# A Nanobody against Acetate CoA-transferase YdiF: Trials across the Interface

The target is acetate CoA-transferase YdiF from Clostridiales bacterium, possibly one domain of it.

Target sequence: MAQQFDFYDGGGIKTCFMGGYEVDRYGNVNAHVVNKRFAGIGGFANITTATPNVVFCMTFTAIGLAAERNDGGIKIAHEGKTPKFKPEIEAISFSAKHARLRGQRVLYVTERCVFELGEQGLELMEVYPGIDLNRDILERLDFMPGIRPGIE

Starting nanobody, numbered sequentially along the chain: QVQLVESGGRLVQTGGSLRLSCAASGDTSSIFLMGWFRQAPGKEREFVAAILWSGGSTYYADSVAGRFTISRDNAKNTVALQMNSLKPEDTAIYYCAALVINTDYGYKQYWGQGTQVTVSS

Modelled complex:
């Protein structure tokens, strides 16, 4: 399955939705599959640099993650073993610095929360109903993200 | 696998309203986002609206903002598109799409078969 966005192609597209494998504290994204080459990287780069709003969709953790939705919100039934949000990543497919220079708005949407690219890196801007900020997000990170006032 | 089935497309008059529905079935527990896209004859498929499943944030194309409203029913795994103040340029096949989280790293895209909306003068 391709990670890149491939169903948006019209003049005037304001928002693209892309997959990501890893994100670091600065907001940089690795879009490569750990064990596969990312096919069509040129297409990924063209779309993500040409769009004023970029939404990266990914899980917060990987390998064994199970989340359930119910009336009280979302629950992490089984936590994934592998973090996808890390202090620093090696392979950068999408540069946070260049996105800021281009004036792009960048969101990182997971099953439990939303980060936005801020001036200093990742800023937590939404925590979904049912998710505990400390237990399910902050204690799972090896870095401290920015936190928007009034997040709770 | 996820299956998407759209319904509600039909002929309506300019200025009219129409509600589209899309039901998701199969392995729906990891649906991340659902949305609507449309394609008019001889044109490229274009984004219409999307809703993030867990947080409920919505996104709209400029051409439909203020006229269309996307909503969801998590219990039924259904997304709806309320289309008001319809114009002839809204004539298209409307496709439902879903992004489903792949726990190994990434996501998969699923598309419905489409439902025709025709707006007459």
């Amino acid at each position: 399955m391709a990670q890149q966005f491939d169903f948006y192609d019209g003049g005037g597209i304001k928002t693209c939705f892309m997959g990501g494998y890893e994100v670091d504290r600065y907001g940089n994204v690795n879009a490569h599959v750990v064990n596969k080459r990312f096919a069509g990287i040129g297409g990924f780069a063209n779309i993500t640099t040409a769009t004023p709003n970029v939404v990266f969709c990914m899980t917060f953790t990987a390998i064994g993650l199970a989340a359930e939705r119910n009336d009280g919100g979302i629950k992490i039934a089984h936590e994934g073993k592998t973090p996808k949000f890390k202090p620093e990543i090696e392979a950068i497919s999408f540069s946070a610095k260049h996105a800021r220079l281009r004036g792009q708005r960048v969101l990182y949407v997971t099953e439990r929360c939303v980060f936005e690219l801020g001036e200093q890196g990742l800023e937590l801007m939404e925590v979904y109903p049912g998710i505990d900020l400390n237990r399910d997000i902050l204690e799972r990170l090896d870095f401290m993200p920015g936190i928007r006032p009034g997040i709770e | 696998q996820v299956q998407l089935v759209e319904s509600g497309g039909r002929l309506v008059q300019t200025g009219g309203s129409l509600r589209l529905s899309c039901a998701a079935s199969g392995d729906t527990s990891s649906i991340f986002l659902m949305g609507w896209f449309r394609q008019a004859p001889g044109k490229e498929r274009e984004f219409v609206a999307a809703i993030l499943w867990s947080g409920g944030s919505t996104y709209y194309a400029d051409s439909v903002a203020g006229r269309f409203t996307i909503s969801r029913d998590n219990a039924k795994n259904t997304v709806a598109l309320q289309m008001n103040s319809l114009k002839p340029e809204d004539t298209a096949i409307y496709y439902c799409a879903a992004l489903v989280i792949n726990t190994d790293y990434g996501y998969k895209q699923y598309w419905g078969q489409g439902t025709q909306v025709t707006v007459s003068s």

All structures here are computed, and every change in binding is judged by a structure prediction model's view of the interface, not by a laboratory measurement.

## The CDR2 tip and the end of CDR3

Trial 1

Problem: In the starting design, the first reference, binder Ser54 in CDR2 packs against the target's Tyr128. The substitution is serine 54 to proline. Does a rigid, less polar residue help here?

Solution: It is predicted to leave binding about unchanged, so the reference stays. Pro54 keeps Tyr128 and adds target Ile74. The extra nonpolar contact is perhaps too small to matter.

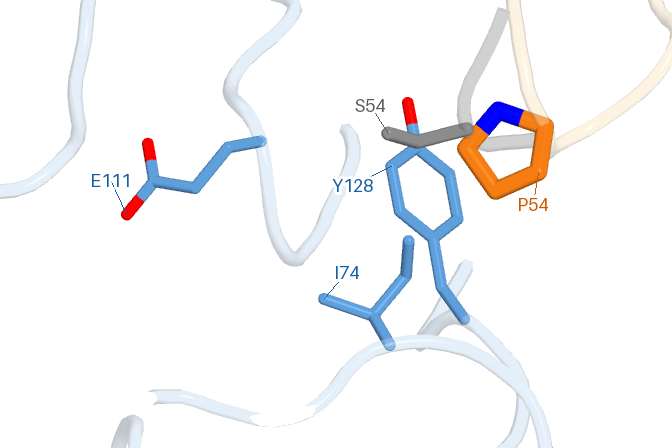
Serine 54 to proline, old side chain gray and new one orange, with target Ile74, Glu111 and Tyr128 in blue. These views use one predicted model apiece and draw its polar contacts as dashes; a bond that most other predictions lack is treated as absent in the text.

Trial 2

Problem: Two substitutions come together: serine 54 to glycine and tyrosine 107 to arginine. Ser54 packs on target Tyr128; Tyr107, in CDR3, packs on Met18 and Gly19 and hydrogen-bonds to the backbone of Gly19. What does the pair do?

Solution: The pair is predicted to boost binding, and both substitutions are carried forward. Gly54 only grazes Tyr128 and Pro129, while Arg107 packs on Phe5 and Gly19. Binder Phe32 also gains target Glu111. The contacts don't show which substitution matters more.

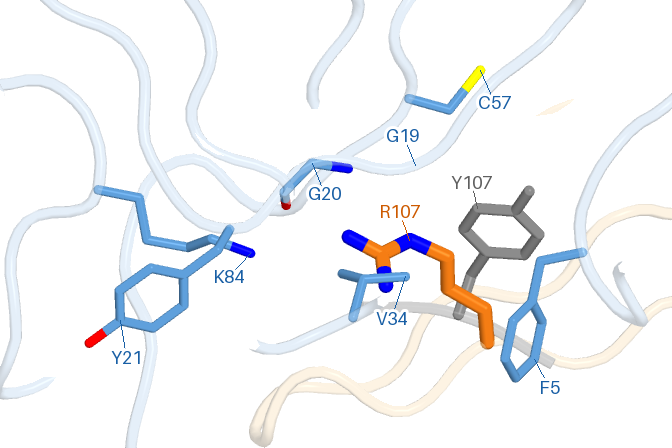
Tyrosine 107 to arginine, with target Phe5, Gly19, Gly20, Tyr21, Val34, Cys57 and Lys84.

## CDR1 and CDR3 over the Cys57 and Val109 surface

Trial 3

Problem: The substitutions are phenylalanine 32 to isoleucine and leucine 52 to isoleucine. Phe32, in CDR1, covers target Cys57, Met58, Thr59, Val109, Thr110 and Glu111; Leu52, in CDR2, packs on Val109. Can branched aliphatic residues serve as well?

Solution: Binding is predicted to stay about level, and the reference is kept. Ile32 makes only glancing contacts, and binder Asp62 loses its salt bridge with target Lys14. On the other side, Ile52 holds Val109 and adds Tyr128. These losses and gains may roughly cancel.

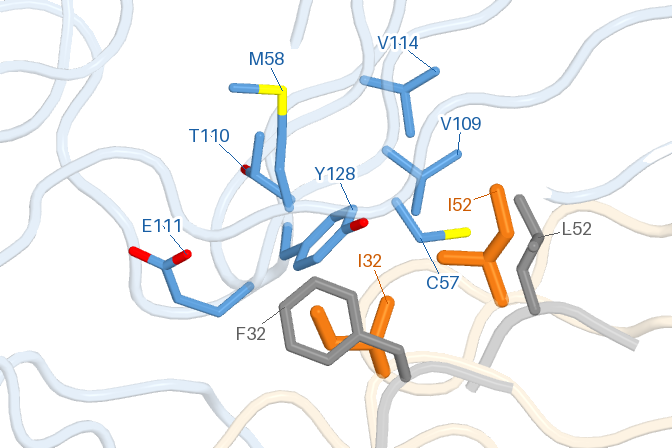
Phenylalanine 32 and leucine 52, both to isoleucine, with target Cys57, Met58, Val109, Thr110, Glu111, Val114 and Tyr128.

Trial 4

Problem: In CDR3, isoleucine 101 to glutamine is paired with glutamine 109 to phenylalanine. Ile101 packs on target Cys57, and Gln109 lightly touches Gln4, Phe5, Asp6 and Phe7. What follows when a polar and a nonpolar residue trade places?

Solution: The pair is predicted to diminish binding and is dropped. Gln101 now meets target Thr59 instead of Cys57, Phe109 packs on Phe7, and binder Leu99 loses Phe5. A polar side chain at 101 may suit this largely nonpolar surface poorly, but the two effects are not separated.

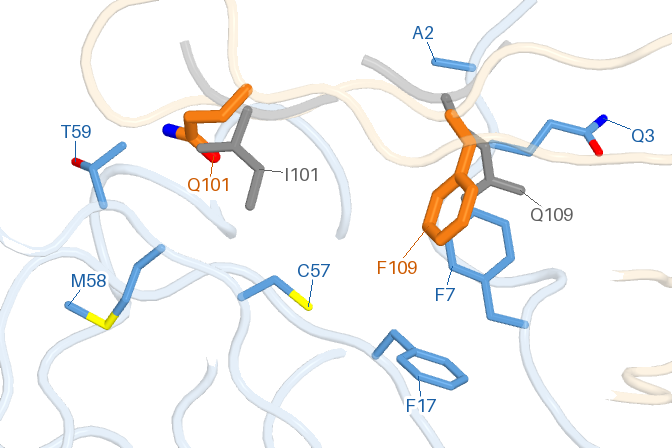
Isoleucine 101 to glutamine and glutamine 109 to phenylalanine, with target Ala2, Gln3, Phe7, Phe17, Cys57, Met58 and Thr59.

Trial 5

Problem: Phe32 again covers its six target residues, from Cys57 to Glu111. The single substitution is phenylalanine 32 to tyrosine, which adds one hydroxyl. Is that polar group welcome?

Solution: Predicted binding is diminished, so Phe32 remains. Tyr32 gains a hydrogen bond to target Glu111 and still packs on Thr110 and Glu111, but it gives up Cys57, Met58, Thr59 and Val109. The new polar contact probably doesn't repay the lost nonpolar ones.

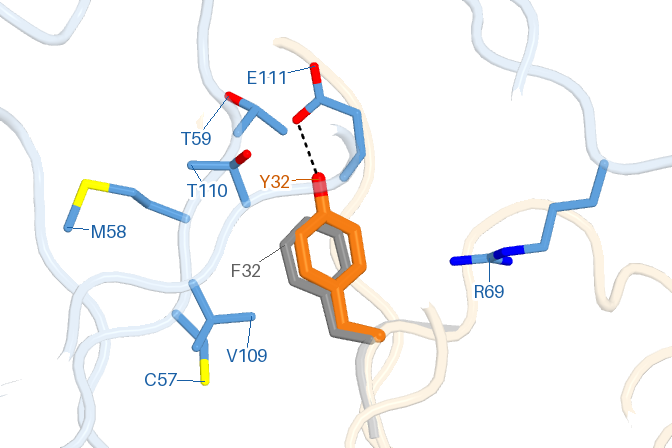
Phenylalanine 32 to tyrosine, with target Cys57, Met58, Thr59, Arg69, Val109, Thr110 and Glu111.

## The CDR2 loop

Trial 6

Problem: Tryptophan 53 to aspartate comes with threonine 103 to tyrosine. Trp53 packs on target Arg69, and Thr103, in CDR3, packs on Leu65. Does an acid facing an arginine improve matters?

Solution: Together they are predicted to diminish binding, and neither is kept. Asp53 does form a salt bridge with Arg69, plus a backbone hydrogen bond. Yet Tyr103 only brushes Ala62 and Ile63, and binder Ile31 loses its backbone hydrogen bond to Arg69. The salt bridge perhaps can't offset these losses, though the pair hides each share.

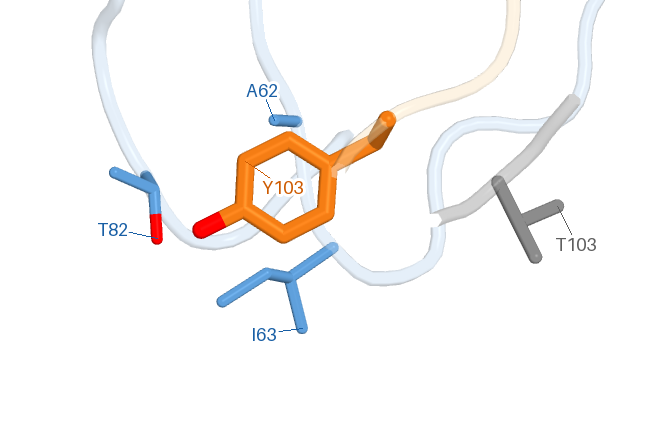
Threonine 103 to tyrosine, the old binder laid onto the new pose, with target Ala62, Ile63 and Thr82.

Trial 7

Problem: Ser57 sits in CDR2 and makes only slight contact with target Glu126. The substitution is serine 57 to tryptophan, a very large change in size. Is there room, and use, for it?

Solution: This one is predicted to boost binding by a large margin, and Trp57 joins the reference. It packs on target Val55, Leu107, Val109 and Val114. The pose shifts, costing Trp53 its packing on Arg69 and Asp62 its salt bridge with Lys14, while Leu52 exchanges Val109 for Tyr128. The likely gain is a broad aromatic surface against nonpolar residues.

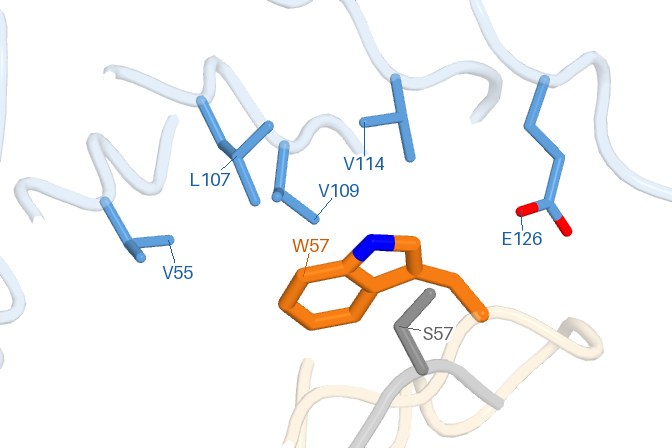
Serine 57 to tryptophan, with target Val55, Leu107, Val109, Val114 and Glu126.

Trial 8

Problem: The substitutions are glycine 54 to tyrosine and isoleucine 101 to valine. Gly54 grazes target Arg69; Ile101 packs on Cys57. Does a bulkier CDR2 tip help alongside a slightly trimmed CDR3?

Solution: The pair is predicted to diminish binding, and the reference stands. Tyr54 packs on Arg69 and adds a backbone hydrogen bond, Val101 touches Cys57 and Met58, and Leu52 regains Val109. Binder Tyr59 loses Val55. On contacts alone, the drop is not well explained.

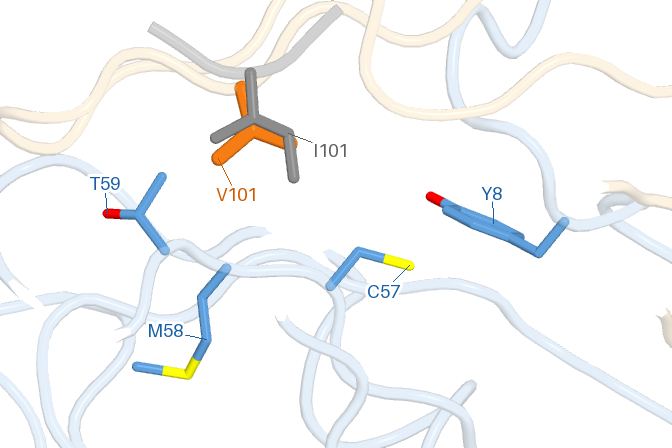
Isoleucine 101 to valine, with target Tyr8, Cys57, Met58 and Thr59.

## Two tyrosines, 59 and 105

Trial 9

Problem: Tyr59, in CDR2, packs on target Thr15, Val55 and Leu107 and hydrogen-bonds to Asn53. The substitution is tyrosine 59 to glycine. How much rests on this side chain?

Solution: Its removal is predicted to diminish binding severely, and Tyr59 stays. Gly59 has no lasting target contact. The pose shifts, and Trp57 loses Val109 and Val114, although Leu52 regains Val109 and Trp53 regains Arg69. Losing the whole aromatic side chain is the likely cause.

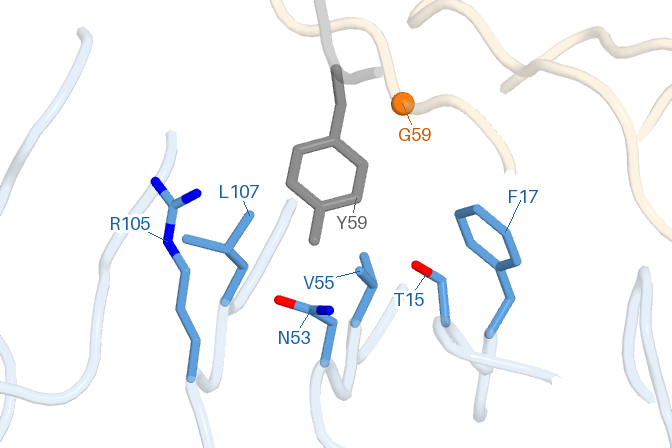
Tyrosine 59 to glycine, with target Thr15, Phe17, Asn53, Val55, Arg105 and Leu107.

Trial 10

Problem: Tyr105, in CDR3, packs on target Tyr21, Ala62 and Lys84. The substitution is tyrosine 105 to isoleucine. Will a smaller nonpolar residue do?

Solution: It is predicted to diminish binding, so the tyrosine is retained. Ile105 finds no steady contact; Tyr59 also loses Val55, and Gln109 loses Asp6. Isoleucine is probably too small to replace the aromatic ring.

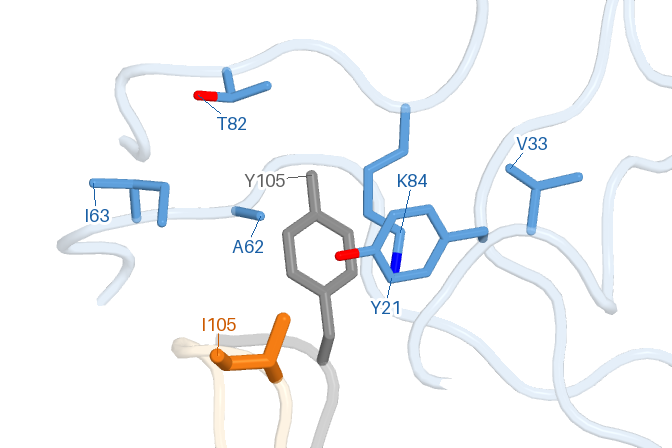
Tyrosine 105 to isoleucine, with target Tyr21, Val33, Ala62, Ile63, Thr82 and Lys84.

## CDR1 and CDR2 beside Phe17

Trial 11

Problem: Leucine 33 to valine, in CDR1, is combined with leucine 52 to isoleucine, in CDR2. Leu33 packs on target Phe7, and Leu52 on Tyr128. Can such small changes of shape matter?

Solution: The two are predicted to boost binding, and both enter the reference. Val33 packs on Phe7 and Phe17, and Ile52 on Phe17 and Val109. The pose shifts: Trp53 gains Arg69 and Tyr128, while Phe47 loses Thr15 and Phe17. A better fit of the branched side chains is plausible, but credit can't be divided.

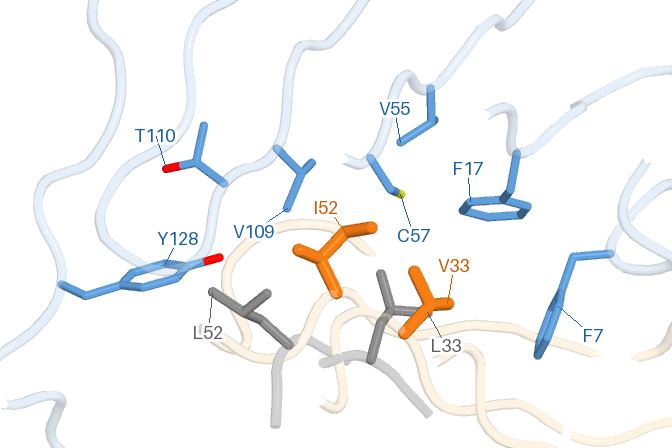
Leucine 33 to valine and leucine 52 to isoleucine, with target Phe7, Phe17, Val55, Cys57, Val109, Thr110 and Tyr128.

## Position 59 with its CDR1 and CDR3 neighbors

Trial 12

Problem: Tyr59 now packs on target Thr15, Phe17, Asn53 and Val55, and Thr103 packs on Leu65. The substitutions are tyrosine 59 to phenylalanine and threonine 103 to proline. Is the tyrosine's hydroxyl needed?

Solution: Predicted binding hardly moves, and the reference is unchanged. Phe59 keeps all but Asn53, Pro103 keeps Leu65, and Trp57 gains Arg105. The aromatic ring seems to matter more than the hydroxyl.

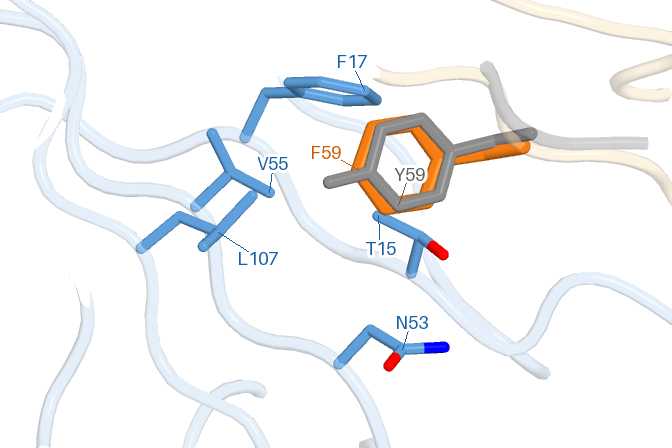
Tyrosine 59 to phenylalanine, with target Thr15, Phe17, Asn53, Val55 and Leu107.

Trial 13

Problem: Tyrosine 59 to phenylalanine returns, now with serine 29 to threonine in CDR1. The Ser29 side chain hydrogen-bonds to the backbone of target Arg69; Tyr59 has its four contacts as before. Does the new partner alter the result?

Solution: Again binding is predicted to stay about the same, and neither substitution is adopted. Thr29 bonds to Arg69 through its own backbone instead, and Phe59 keeps all four contacts. Both changes are chemically mild, which fits the flat result.

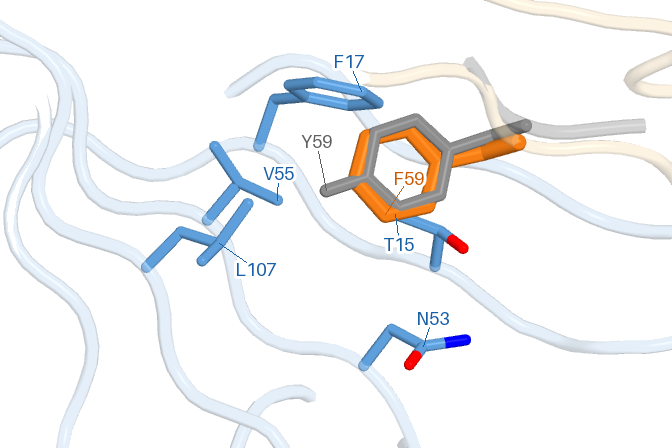
Tyrosine 59 to phenylalanine, here paired with serine 29 to threonine, with target Thr15, Phe17, Asn53, Val55 and Leu107.

Trial 14

Problem: Both positions change to asparagine: serine 29 and tyrosine 59. Ser29 holds the backbone of target Arg69, and Tyr59 packs on Thr15, Phe17, Asn53 and Val55. Can a small polar residue work at both?

Solution: The pair is predicted to diminish binding and is set aside. Asn29 keeps its bond to Arg69's backbone, adds one from its own backbone, and packs on Glu68. Asn59 is left with only a hydrogen bond to target Thr15. The missing aromatic ring at 59 is the likelier cause.

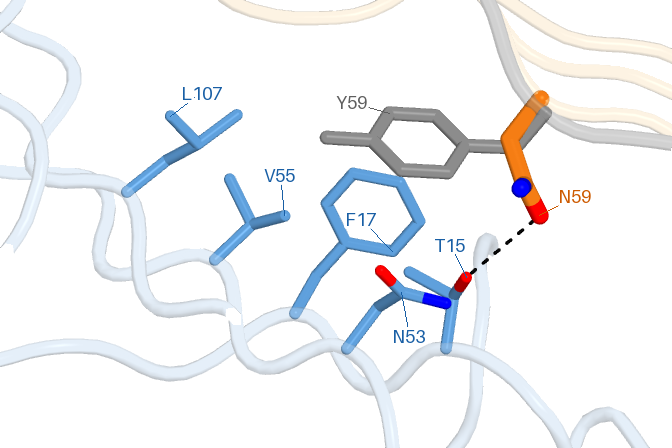
Tyrosine 59 to asparagine, with target Thr15, Phe17, Asn53, Val55 and Leu107.

Trial 15

Problem: Tyrosine 59 to phenylalanine appears with leucine 99 to arginine. Leu99, in CDR3, packs on target Phe5, Phe7 and Cys57. What does a positive charge do there?

Solution: Binding is predicted to be diminished, and the reference holds. Arg99 keeps Phe7 and hydrogen-bonds to the backbone of Phe17, but loses Phe5 and Cys57. Since Phe59 was neutral in two other pairs, suspicion falls on the charged residue in a nonpolar spot, without proof.

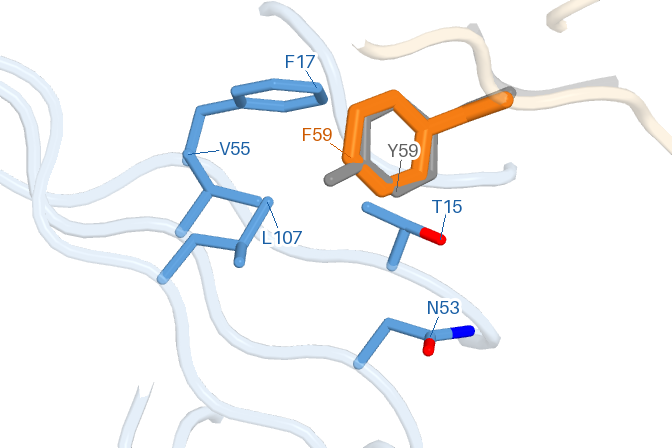
Tyrosine 59 to phenylalanine, here paired with leucine 99 to arginine, with target Thr15, Phe17, Asn53, Val55 and Leu107.

Trial 16

Problem: Phenylalanine 32 to tryptophan joins tyrosine 105 to valine. Phe32 covers target Cys57, Met58, Thr59, Val109, Thr110 and Glu111; Tyr105 packs on Tyr21. Can a larger ring in CDR1 make up for a smaller residue in CDR3?

Solution: The pair is predicted to diminish binding severely, and it is not kept. Trp32 retains all six contacts, but Val105 has no steady one. The pose shifts, and Ile31 loses its hydrogen bond to Arg69. Loss of the ring at 105 likely contributes, as with isoleucine; tryptophan's share is unknown.

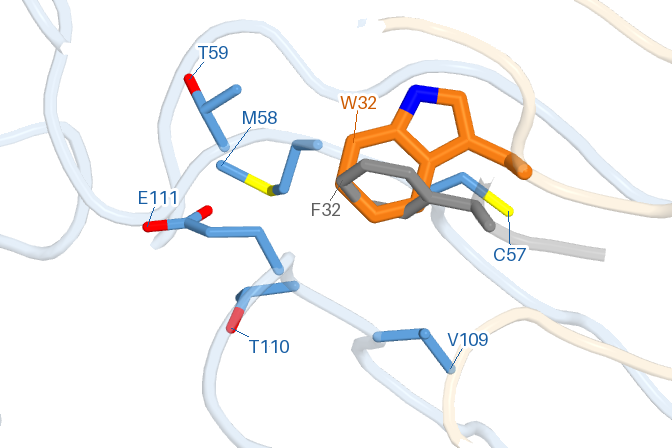
Phenylalanine 32 to tryptophan, with target Cys57, Met58, Thr59, Val109, Thr110 and Glu111.

## The final design

The overall best is the reference set in trial 11. It carries valine 33, isoleucine 52, glycine 54, tryptophan 57 and arginine 107, and is predicted to bind far better than the start.

Final nanobody: QVQLVESGGRLVQTGGSLRLSCAASGDTSSIFVMGWFRQAPGKEREFVAAIIWGGGWTYYADSVAGRFTISRDNAKNTVALQMNSLKPEDTAIYYCAALVINTDYGRKQYWGQGTQVTVSS

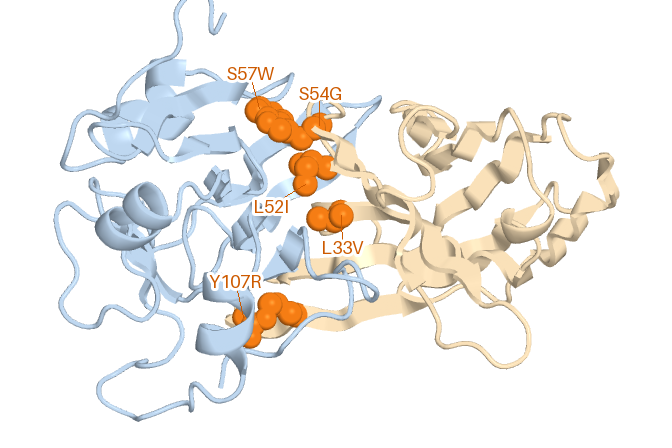
The whole final complex, target pale blue and binder pale orange, with side chains that differ from the start as orange spheres.

## What this target wants from a binder

The predictions favor a broad, mostly nonpolar and aromatic binder surface. The clearest single gain is tryptophan at 57, near target Leu107, Val114 and Met125. Position 59 needs an aromatic ring: phenylalanine appears tolerated, glycine is heavily penalized, and asparagine fared poorly in a pair. Position 105 favors tyrosine over isoleucine, and probably over valine.

At 32, phenylalanine is favored over tyrosine; isoleucine and tryptophan were tried only in pairs. Valine 33 with isoleucine 52 suits the surface around Phe17 and Val109, as a pair. Glycine 54 with arginine 107 is likewise supported only jointly.

Avoid trimming the rings at 59 and 105. Be wary of polar or charged residues at 99 and 101, where the evidence comes from pairs. Don't count on a new hydrogen bond or salt bridge to repay lost packing: at 32 it did not, and at 53 the paired trial gave no sign that it would.